The target was a DUF86 domain-containing protein from Gammaproteobacteria.

Target sequence: MDDTYIFSLREHLAGLKSELQGLTEITEERVLSRYEYRASERTLQVLIEACIGIAKHWCYALNKVAPADAYSAFEKLSQQGVESVNEVPWRKIIGMRNALVHDYLNIEPEIIRAVIKKATYSALFDFAESGLNQLEKIFNR

Starting minibinder: SRLRRALRRFAREYEEAERIGDPEERERRLLRVGRDSSRFLLLYLLSDEGEDDPDDTVEFLRNQERLFEAIDEARREAAAAQ

Co-folded model of the target and the binder:
């Protein structure tokens, strides 16, 4: 991961945050349309994938060993005292991602929507921003 | 535990589905396991019970990864057979 990737990902995260704020404002006035729910599903999926990618790079930057999977990356970061990892239930978040990626399973939409409503977007953004700040410091030293 | 019983159930159903020779039937059975296990996991995550059993949750998630790889392969094989 280099400075160009970090910059591009920061801009992408800002766009996702703006989109989620807009969708949240709509839900205060009405039920989301089918298309707006699809936007929220995709936005959450992209945010979770960004967090997983950041966690893996962060774990590698600290330990010089590539983690075997997302769960190993988050566990190692937690063991090393990265507090922002502890604010998000990563096992639940990965479970959410798995369901969102495999939409061909045709799980009841109301179950998917209930899971999305329980997503902790602010904690995910806080982790992603913290991770990018640390990676930038590591690579600019 | 409820999660541990689900782990055993879906592992058994996965193994049974993998042994089916007919590509279309194998795909249908693997998709059913995928739907049932994913639906179970989502409902479990909506409850408070999942947070109390981290090692079993990780095992369930890793089993799902293998299952999704098997579903993807079975879908390709069934598509090629049509």
């Amino acid at each position: 991961m280099d400075d160009t990737y970090i910059f591009s990902l920061r801009e992408h995260l800002a766009g996702l945050k703006s989109e989620l704020q807009g969708l949240t404002e709509i839900t205060e006035e009405r039920v989301l349309s089918r298309y707006e729910y699809r936007a929220s599903e995709r936005t959450l999926q992209v945010l979770i994938e960004a967090c997983i990618g950041i966690a893996k790079h962060w774990c590698y930057a600290l330990n010089k060993v590539a983690p075997a999977d997302a769960y190993s990356a988050f566990e190692k970061l937690s063991q090393q005292g990265v507090e922002s990892v502890n604010e998000v239930p990563w096992r639940k978040i990965i479970g959410m991602r798995n369901a969102l990626v495999h939409d061909y399973l045709n799980i009841e939409p109301e179950i998917i929507r209930a899971v999305i409503k329980k997503a902790t977007y602010s904690a995910l953004f806080d982790f992603a921003e913290s991770g990018l700040n640390q990676l930038e410091k590591i690579f600019n030293r | 535990s409820r999660l541990r019983r689900a782990l055993r159930r879906f592992a058994r159903e996965y193994e049974e589905a993998e042994r089916i020779g007919d590509p279309e039937e194998r795909e249908r059975r693997l998709l059913r396991v995928g739907r049932d296990s994913s639906r179970f996991l989502l409902l479990y995550l909506l409850s408070d019970e999942g947070e109390d059993d981290p090692d079993d949750t990780v095992e369930f998630l890793r089993n799902q990864e293998r299952l999704f790889e098997a579903i993807d392969e079975a879908r390709r094989e069934a598509a090629a057979a049509q």

All structures here were modelled, and every gain or loss in binding was computed rather than measured.

Round 1 applied Leu46Arg+Glu51Lys+Leu61Glu+Phe68Leu to the starting binder, the first baseline. Leu46 had rested on target Ala114, Val115 and Lys118, Leu61 on Tyr71, Arg91 and Ile94, and Phe68 on Asn98, His102 and Leu105, while Glu51 had no regular partner. Predicted affinity fell sharply. No reliable pose emerged, perhaps because charges had replaced two nonpolar contact residues.

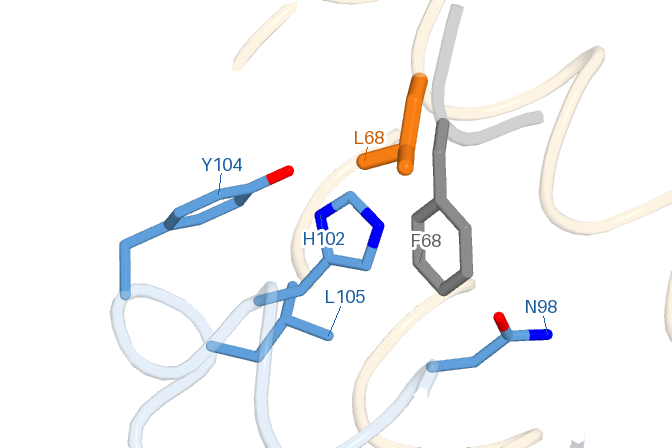
Phe68Leu, overlaid on the earlier pose near target Asn98, His102 and Leu105, with the old side chain gray, the new orange and target residues blue. Throughout, dashed lines are the polar contacts of just the one model drawn; the text counts only contacts that most of the models share.

Round 2 tried Arg39Ser+Leu43Ile+Leu61Met+Asp72Val. Arg39 had formed a salt bridge with target Glu108 and, like Leu43, touched Ile111. Leu61 lay against Ile94, and Asp72 grazed Tyr104. The variant was modelled as a much weaker binder. Its placement was uncertain, though serine could not have kept the salt bridge.

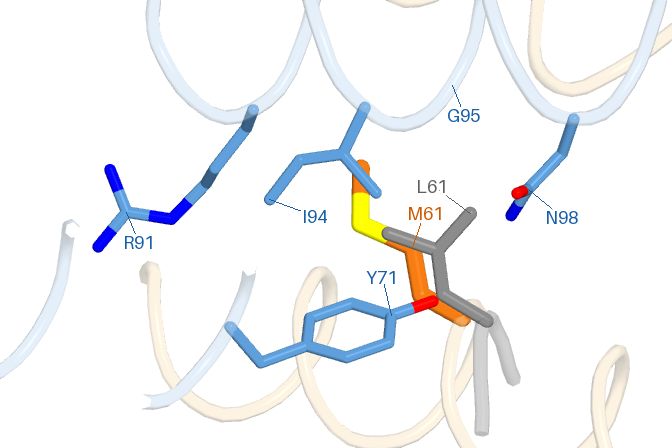
Leu61Met near target Tyr71, Arg91 and Ile94.

Round 3 tested Arg35Phe+Arg39Glu+Pro54Met+Phe68Met. Both arginines had paired with target Glu108, Pro54 had touched Arg91, and Phe68 had met His102. Computed binding was far worse, with no dependable pose. Removing both positive charges and putting an acid near target Glu108 was a plausible cause.

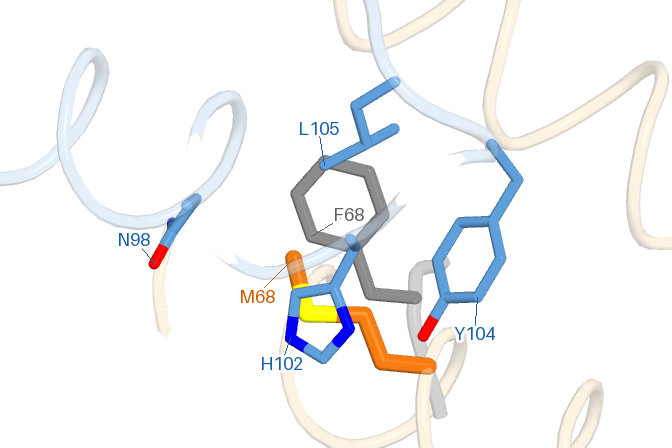
Phe68Met near target Asn98, His102 and Leu105.

Round 4 introduced Gly34Ala+Ser38Asn+Asp55Glu+Leu61Phe. Gly34 and Ser38 had only brushed target Leu105, Asp55 had no steady partner, and Leu61 covered Tyr71, Arg91 and Ile94. Together, the mutations were predicted to disfavor binding. Ala34 reached target Tyr104, Asn38 met Leu105, and Phe61 kept Arg91 and Ile94. However, binder Leu42 lost target Ala99, Ile111 and Val115, which may have outweighed the additions.

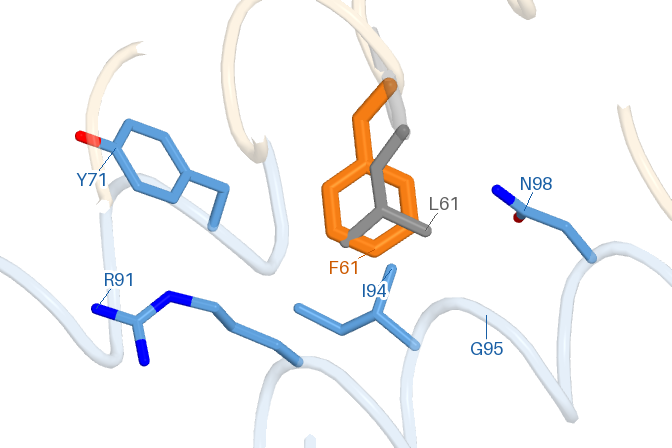
Leu61Phe near target Tyr71, Arg91 and Ile94.

Round 5 combined Gly34Ala+Arg35Lys+Leu46Trp+Leu61Phe. Gly34 had grazed target Leu105, Arg35 had paired with Glu108, Leu46 had touched Ala114, Val115 and Lys118, and Leu61 lay on Tyr71, Arg91 and Ile94. Predicted affinity rose, and this variant became the baseline.

Trp46, in the binder's second helix, spread across target Lys92, Ile93, Met96, Val115, Lys118 and Ala119, with hydrogen bonds to Lys118 and the Lys92 backbone. Tryptophan suits such a site because it offers both a broad nonpolar face and a ring NH. Ala34 and Lys35 met target Leu105, Lys35 bonded to the Asn106 backbone, and Phe61 lay on Arg91, Ile94 and Gly95. Since Gly34Ala and Leu61Phe had also appeared in round 4, Trp46 or Lys35 may have made the difference, but neither was isolated.

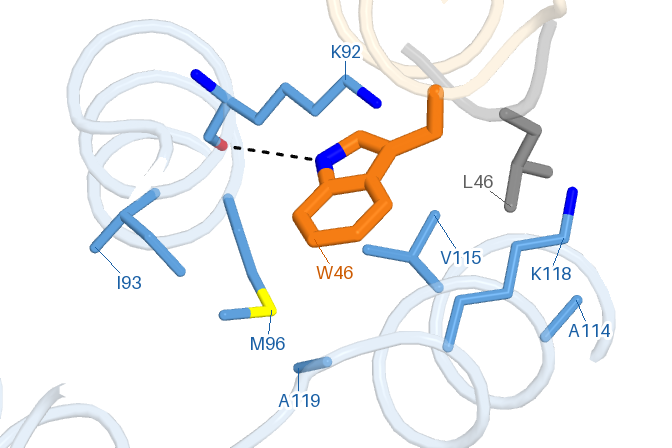
Leu46Trp among target Lys92, Ile93, Met96, Val115 and Lys118.

Round 6 made Lys35Arg+Trp46Phe+Glu59Ala+Phe61Tyr. Lys35 had bonded to target Asn106, Trp46 had spanned Lys92 to Ala119, Phe61 had covered Arg91, Ile94 and Gly95, and Glu59 lacked a partner. The variant was expected to bind much more weakly. Arg35 regained the salt bridge to target Glu108, but Phe46 lost Ile93, Met96, Ala119 and the Lys92 hydrogen bond, while Tyr61 kept only Ile94. The added charge pair apparently could not offset the thinner packing.

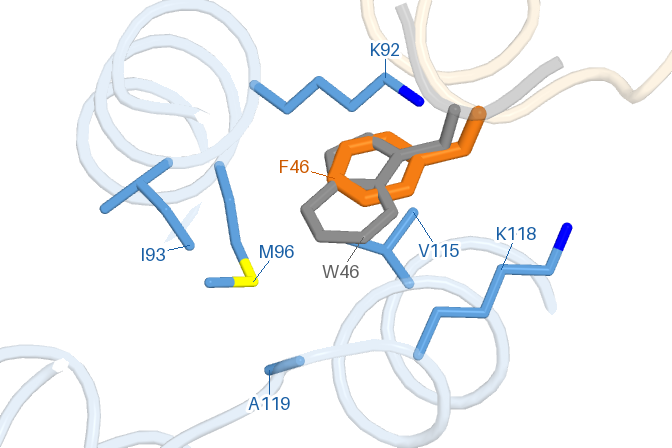
Trp46Phe near target Lys92, Met96 and Val115.

Round 7 tested Leu31Phe+Leu45Ala+Phe61Leu+Arg75Leu. Leu31 had leaned on target Tyr104, which Arg75 grazed, while Leu45 touched Lys92 and Phe61 touched Ile94. Binding was computed to be far worse. The model found no convincing arrangement, possibly because smaller residues at binder positions 45 and 61 left gaps.

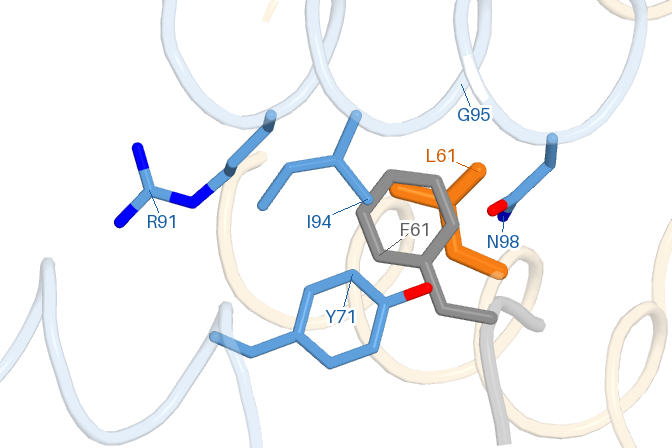
Phe61Leu near target Arg91, Ile94 and Gly95.

Round 8 tried Glu51Val+Pro54Met+Phe61Tyr+Glu65Ile. In this baseline, the loop residue Glu51 had paired with target Arg91, which Pro54 and Phe61 also touched, and Glu65 had skimmed Asp69. The set was predicted to disfavor binding strongly. No trustworthy pose resulted, perhaps because so much changed around target Arg91 at once.

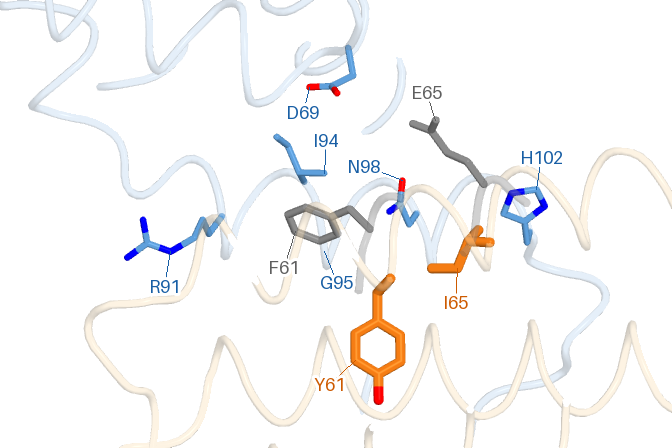
Phe61Tyr+Glu65Ile, overlaid on the earlier pose near target Asp69, Arg91 and Ile94.

Round 9 introduced Leu45Asn+Trp46Glu+Glu51Tyr+Phe61Thr. Leu45 and Trp46 had flanked target Lys92, while Glu51 and Phe61 engaged Arg91. Predicted affinity dropped steeply. Asn45 bonded to the target Arg91 backbone and Glu46 paired with Lys92, but much of the tryptophan's packing vanished, and Tyr51 and Thr61 found no lasting partners. New polar bonds seemed a poor exchange for aromatic surface.

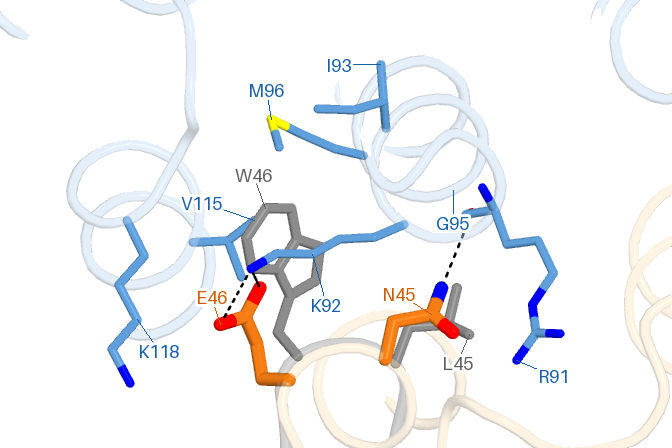
Trp46Glu+Leu45Asn near target Arg91, Lys92 and Val115.

Round 10 applied Leu43Glu+Arg62His+Glu65Leu+Arg75Gln. Leu43 had rested on target Ile111 and Arg62 had paired with Asp69, while Glu65 and Arg75 grazed Asp69 and Tyr104, respectively. The modelled variant was much the weaker binder. Glu43 scarcely reached target Ile111, His62 lost the salt bridge, and Leu65 and Gln75 made no steady contact. An acid was probably a poor neighbor for isoleucine.

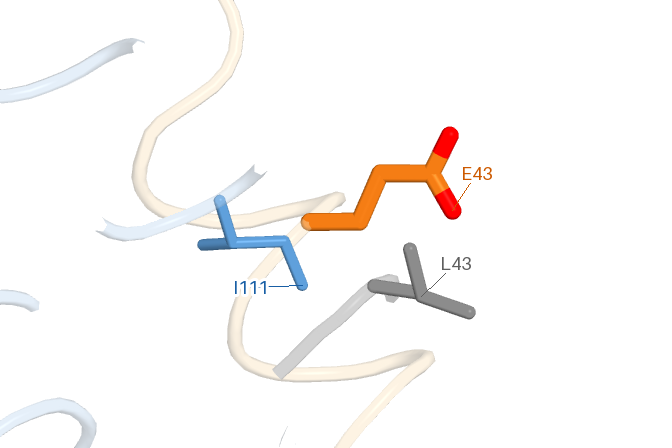
Leu43Glu beside target Ile111.

Round 11 combined Arg39Tyr+Leu45Tyr+Thr57Trp+Phe68Ser. The original residues had met, in order, target Glu108, Lys92, Arg91 and the His102 and Leu105 pair. Computed binding was far worse, and the pose was unresolved. Added bulk may have crowded the interface while Ser68 left a hollow.

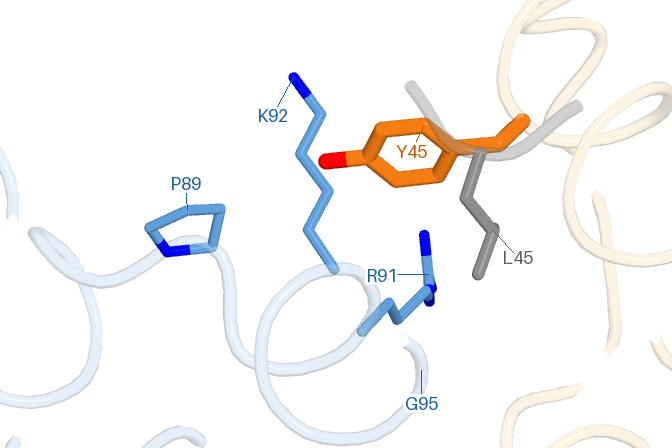
Leu45Tyr near target Pro89, Arg91 and Lys92.

Round 12 made Lys35Leu+Glu51Thr+Thr57Tyr+Glu65Thr. Lys35 had bonded to the target Asn106 backbone, Glu51 and Thr57 had engaged Arg91, and Glu65 had brushed Asp69. Collectively, these were predicted to harm binding greatly. No clear pose formed, although leucine's side chain could not have donated a hydrogen bond, nor threonine formed a salt bridge.

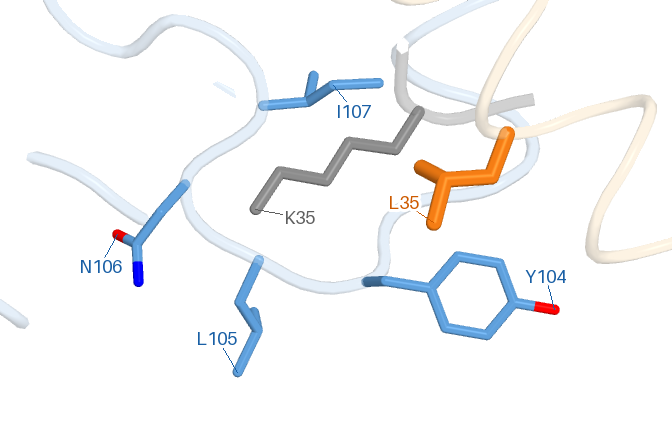
Lys35Leu near target Leu105 and Asn106.

Round 13 tested Ser38Gly+Arg39Lys+Trp46Val+Thr57Asp. Ser38 had skimmed target Leu105 and Ile107, Arg39 had met Glu108 and Ile111, Trp46 had bridged Lys92 and Val115, and Thr57 had touched Arg91. The prediction was a large loss of affinity. The binder shifted, and Lys39 kept the salt bridge but lost target Ile111. Val46 packed only on target Ala114 and Val115, apparently too short to reach the helix bearing Lys92.

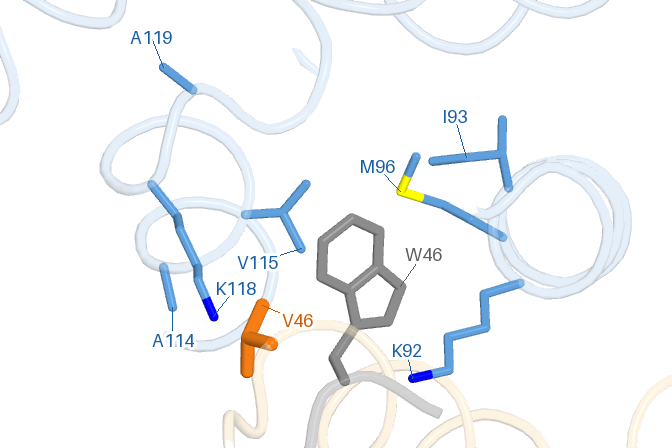
Trp46Val near target Lys92, Ala114 and Val115.

Round 14 tried Ala34Leu+Arg39Glu+Leu42His+Pro54Met. Ala34 had touched target Leu105, Arg39 Glu108, Leu42 Met96 and Val115, and Pro54 Arg91. The variant was expected to bind far more weakly and could not be placed reliably. Glu39 may have repelled target Glu108, while His42 brought polarity to a nonpolar patch.

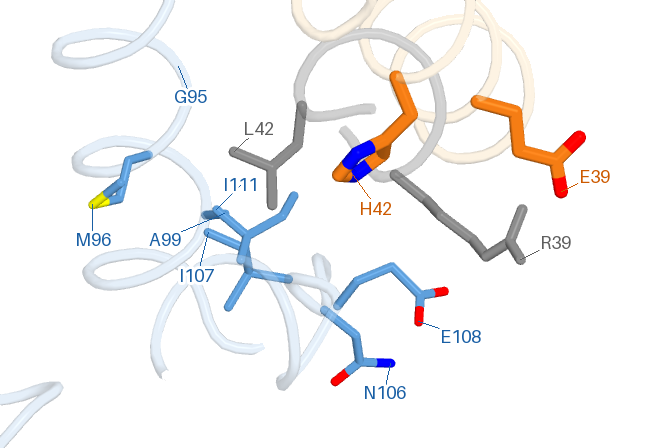
Leu42His+Arg39Glu near target Met96, Glu108 and Ile111.

Round 15 introduced Leu42Tyr+Trp46Ile+Glu51Gln+Val58Trp. Leu42 and Trp46 had shared target Met96 and Val115, Glu51 had paired with Arg91, and Val58 had touched Tyr71. Modelled binding was much worse. Without a credible pose the cause stayed open, though rings added elsewhere did not rescue a variant lacking Trp46.

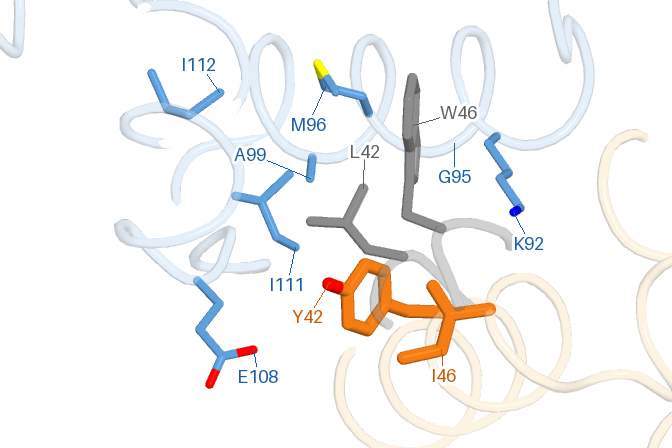
Trp46Ile+Leu42Tyr near target Lys92, Met96 and Ile111.

Round 16 applied Leu31Ala+Leu45Tyr+Phe61Pro+Phe68Tyr. These positions had contacted target Tyr104, Lys92, Ile94 and His102, respectively. As a group, the mutations were predicted to disfavor binding heavily, and the pose was indeterminate. Proline, which lacks a backbone NH, may have disrupted the binder's third helix.

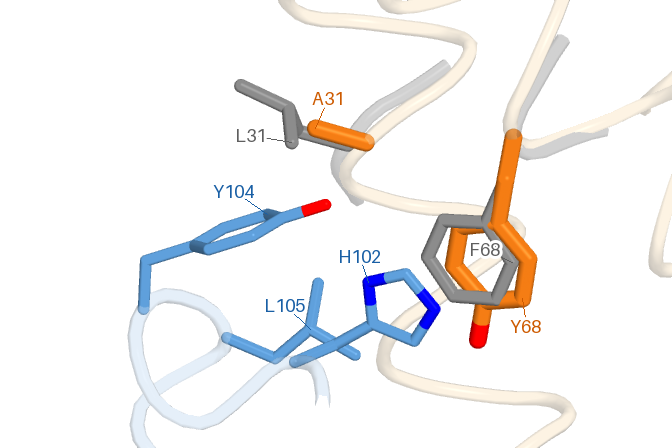
Phe68Tyr+Leu31Ala, overlaid on the earlier pose near target His102, Tyr104 and Leu105.

Round 17 combined Arg39Met+Arg62Phe+Gln64Gly+Phe68Tyr. The arginines had paired with target Glu108 and Asp69, Gln64 had grazed Asn98, and Phe68 lay on His102 and Leu105. Predicted affinity declined sharply. In a shifted pose, Phe62 reached target Tyr71, Arg91 and Ile94, and Tyr68 added Tyr104. Both salt bridges and binder Lys35's contacts disappeared, suggesting that the new packing did not replace those polar anchors.

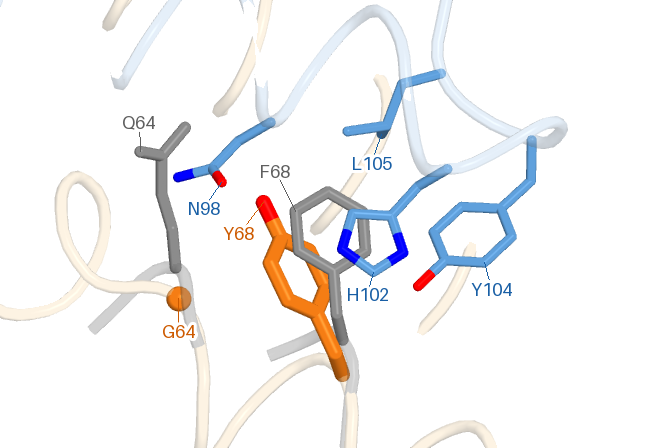
Phe68Tyr+Gln64Gly near target Asn98, His102 and Tyr104.

Round 18 made Leu42Phe+Leu43Asp+Phe61Met+Phe68Tyr. Leu42 had touched target Met96 and Val115, Leu43 Ile111, Phe61 Arg91, Ile94 and Gly95, and Phe68 His102 and Leu105. The variant was modelled as a far weaker binder. Phe42 gained target Ala99, Ile107 and Ile111, but Asp43 lost its partner and Met61 traded Gly95 for Tyr71. Binder Ala34, Lys35 and Tyr68 all lacked contact with target Leu105, so the bulkier Phe42 may have pried that end away.

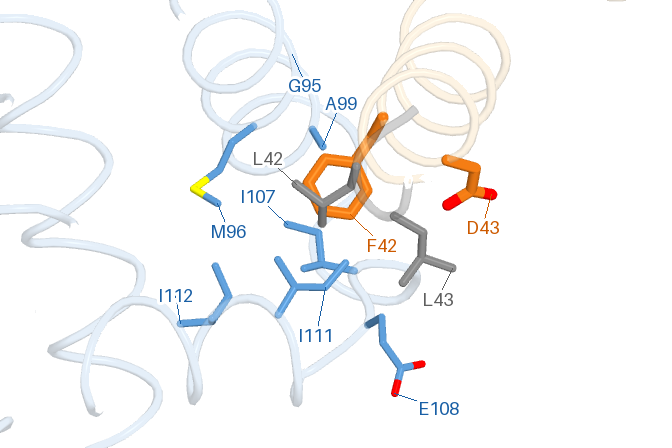
Leu42Phe+Leu43Asp near target Met96, Ala99 and Ile111.

Round 19 tested Tyr14Lys+Leu31Ile+Asp36Glu+Glu65Asp. Tyr14 and Asp36 had no steady partners, Leu31 had leaned on target Tyr104, and Glu65 had brushed Asp69. Computed binding was better, making this the baseline. Ile31 kept target Tyr104, binder Ile71 joined it there, and Phe68 regained Asn98. Yet binder Ala34 lost target Leu105, and binder Asp55 came close to the similarly charged target Glu75. These mixed changes did not clearly explain the gain.

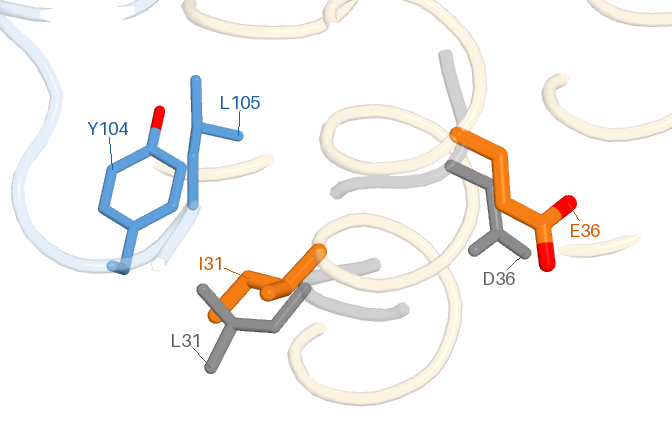
Leu31Ile+Asp36Glu near target Tyr104 and Leu105.

The round 19 variant, carrying the mutations of rounds 5 and 19, was the best overall. It had a confidently modelled interface and was predicted to bind far better than the start.

Final minibinder: SRLRRALRRFAREKEEAERIGDPEERERRLIRVAKESSRFLLLYLWSDEGEDDPDDTVEFFRNQDRLFEAIDEARREAAAAQ

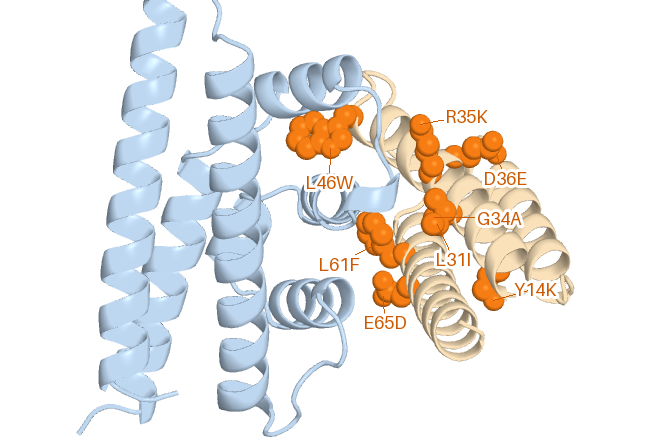
The final complex, with the target pale blue, the binder pale orange and side chains that differ from the start as orange spheres.

Because mutations always came in groups, the preferences at single positions remained inferences. The predictions favored tryptophan at binder position 46, spanning the target helices that bear Lys92 and Val115, and phenylalanine at 61, against Arg91, Ile94 and Gly95. They favored leucines at binder positions 42, 43 and 45 for target Met96, Val115, Ile111 and Lys92, with binder Phe68 and an aliphatic residue at 31 covering target His102, Tyr104 and Leu105. Around this core, they favored binder Arg39 opposite target Glu108, Glu51 opposite Arg91, and Lys35 bonded to the Asn106 backbone. They disfavored sets that shrank the aromatic anchors, put charges in place of nonpolar contacts, removed the positive charge at binder position 39, or added bulk at 42, 45 or 57.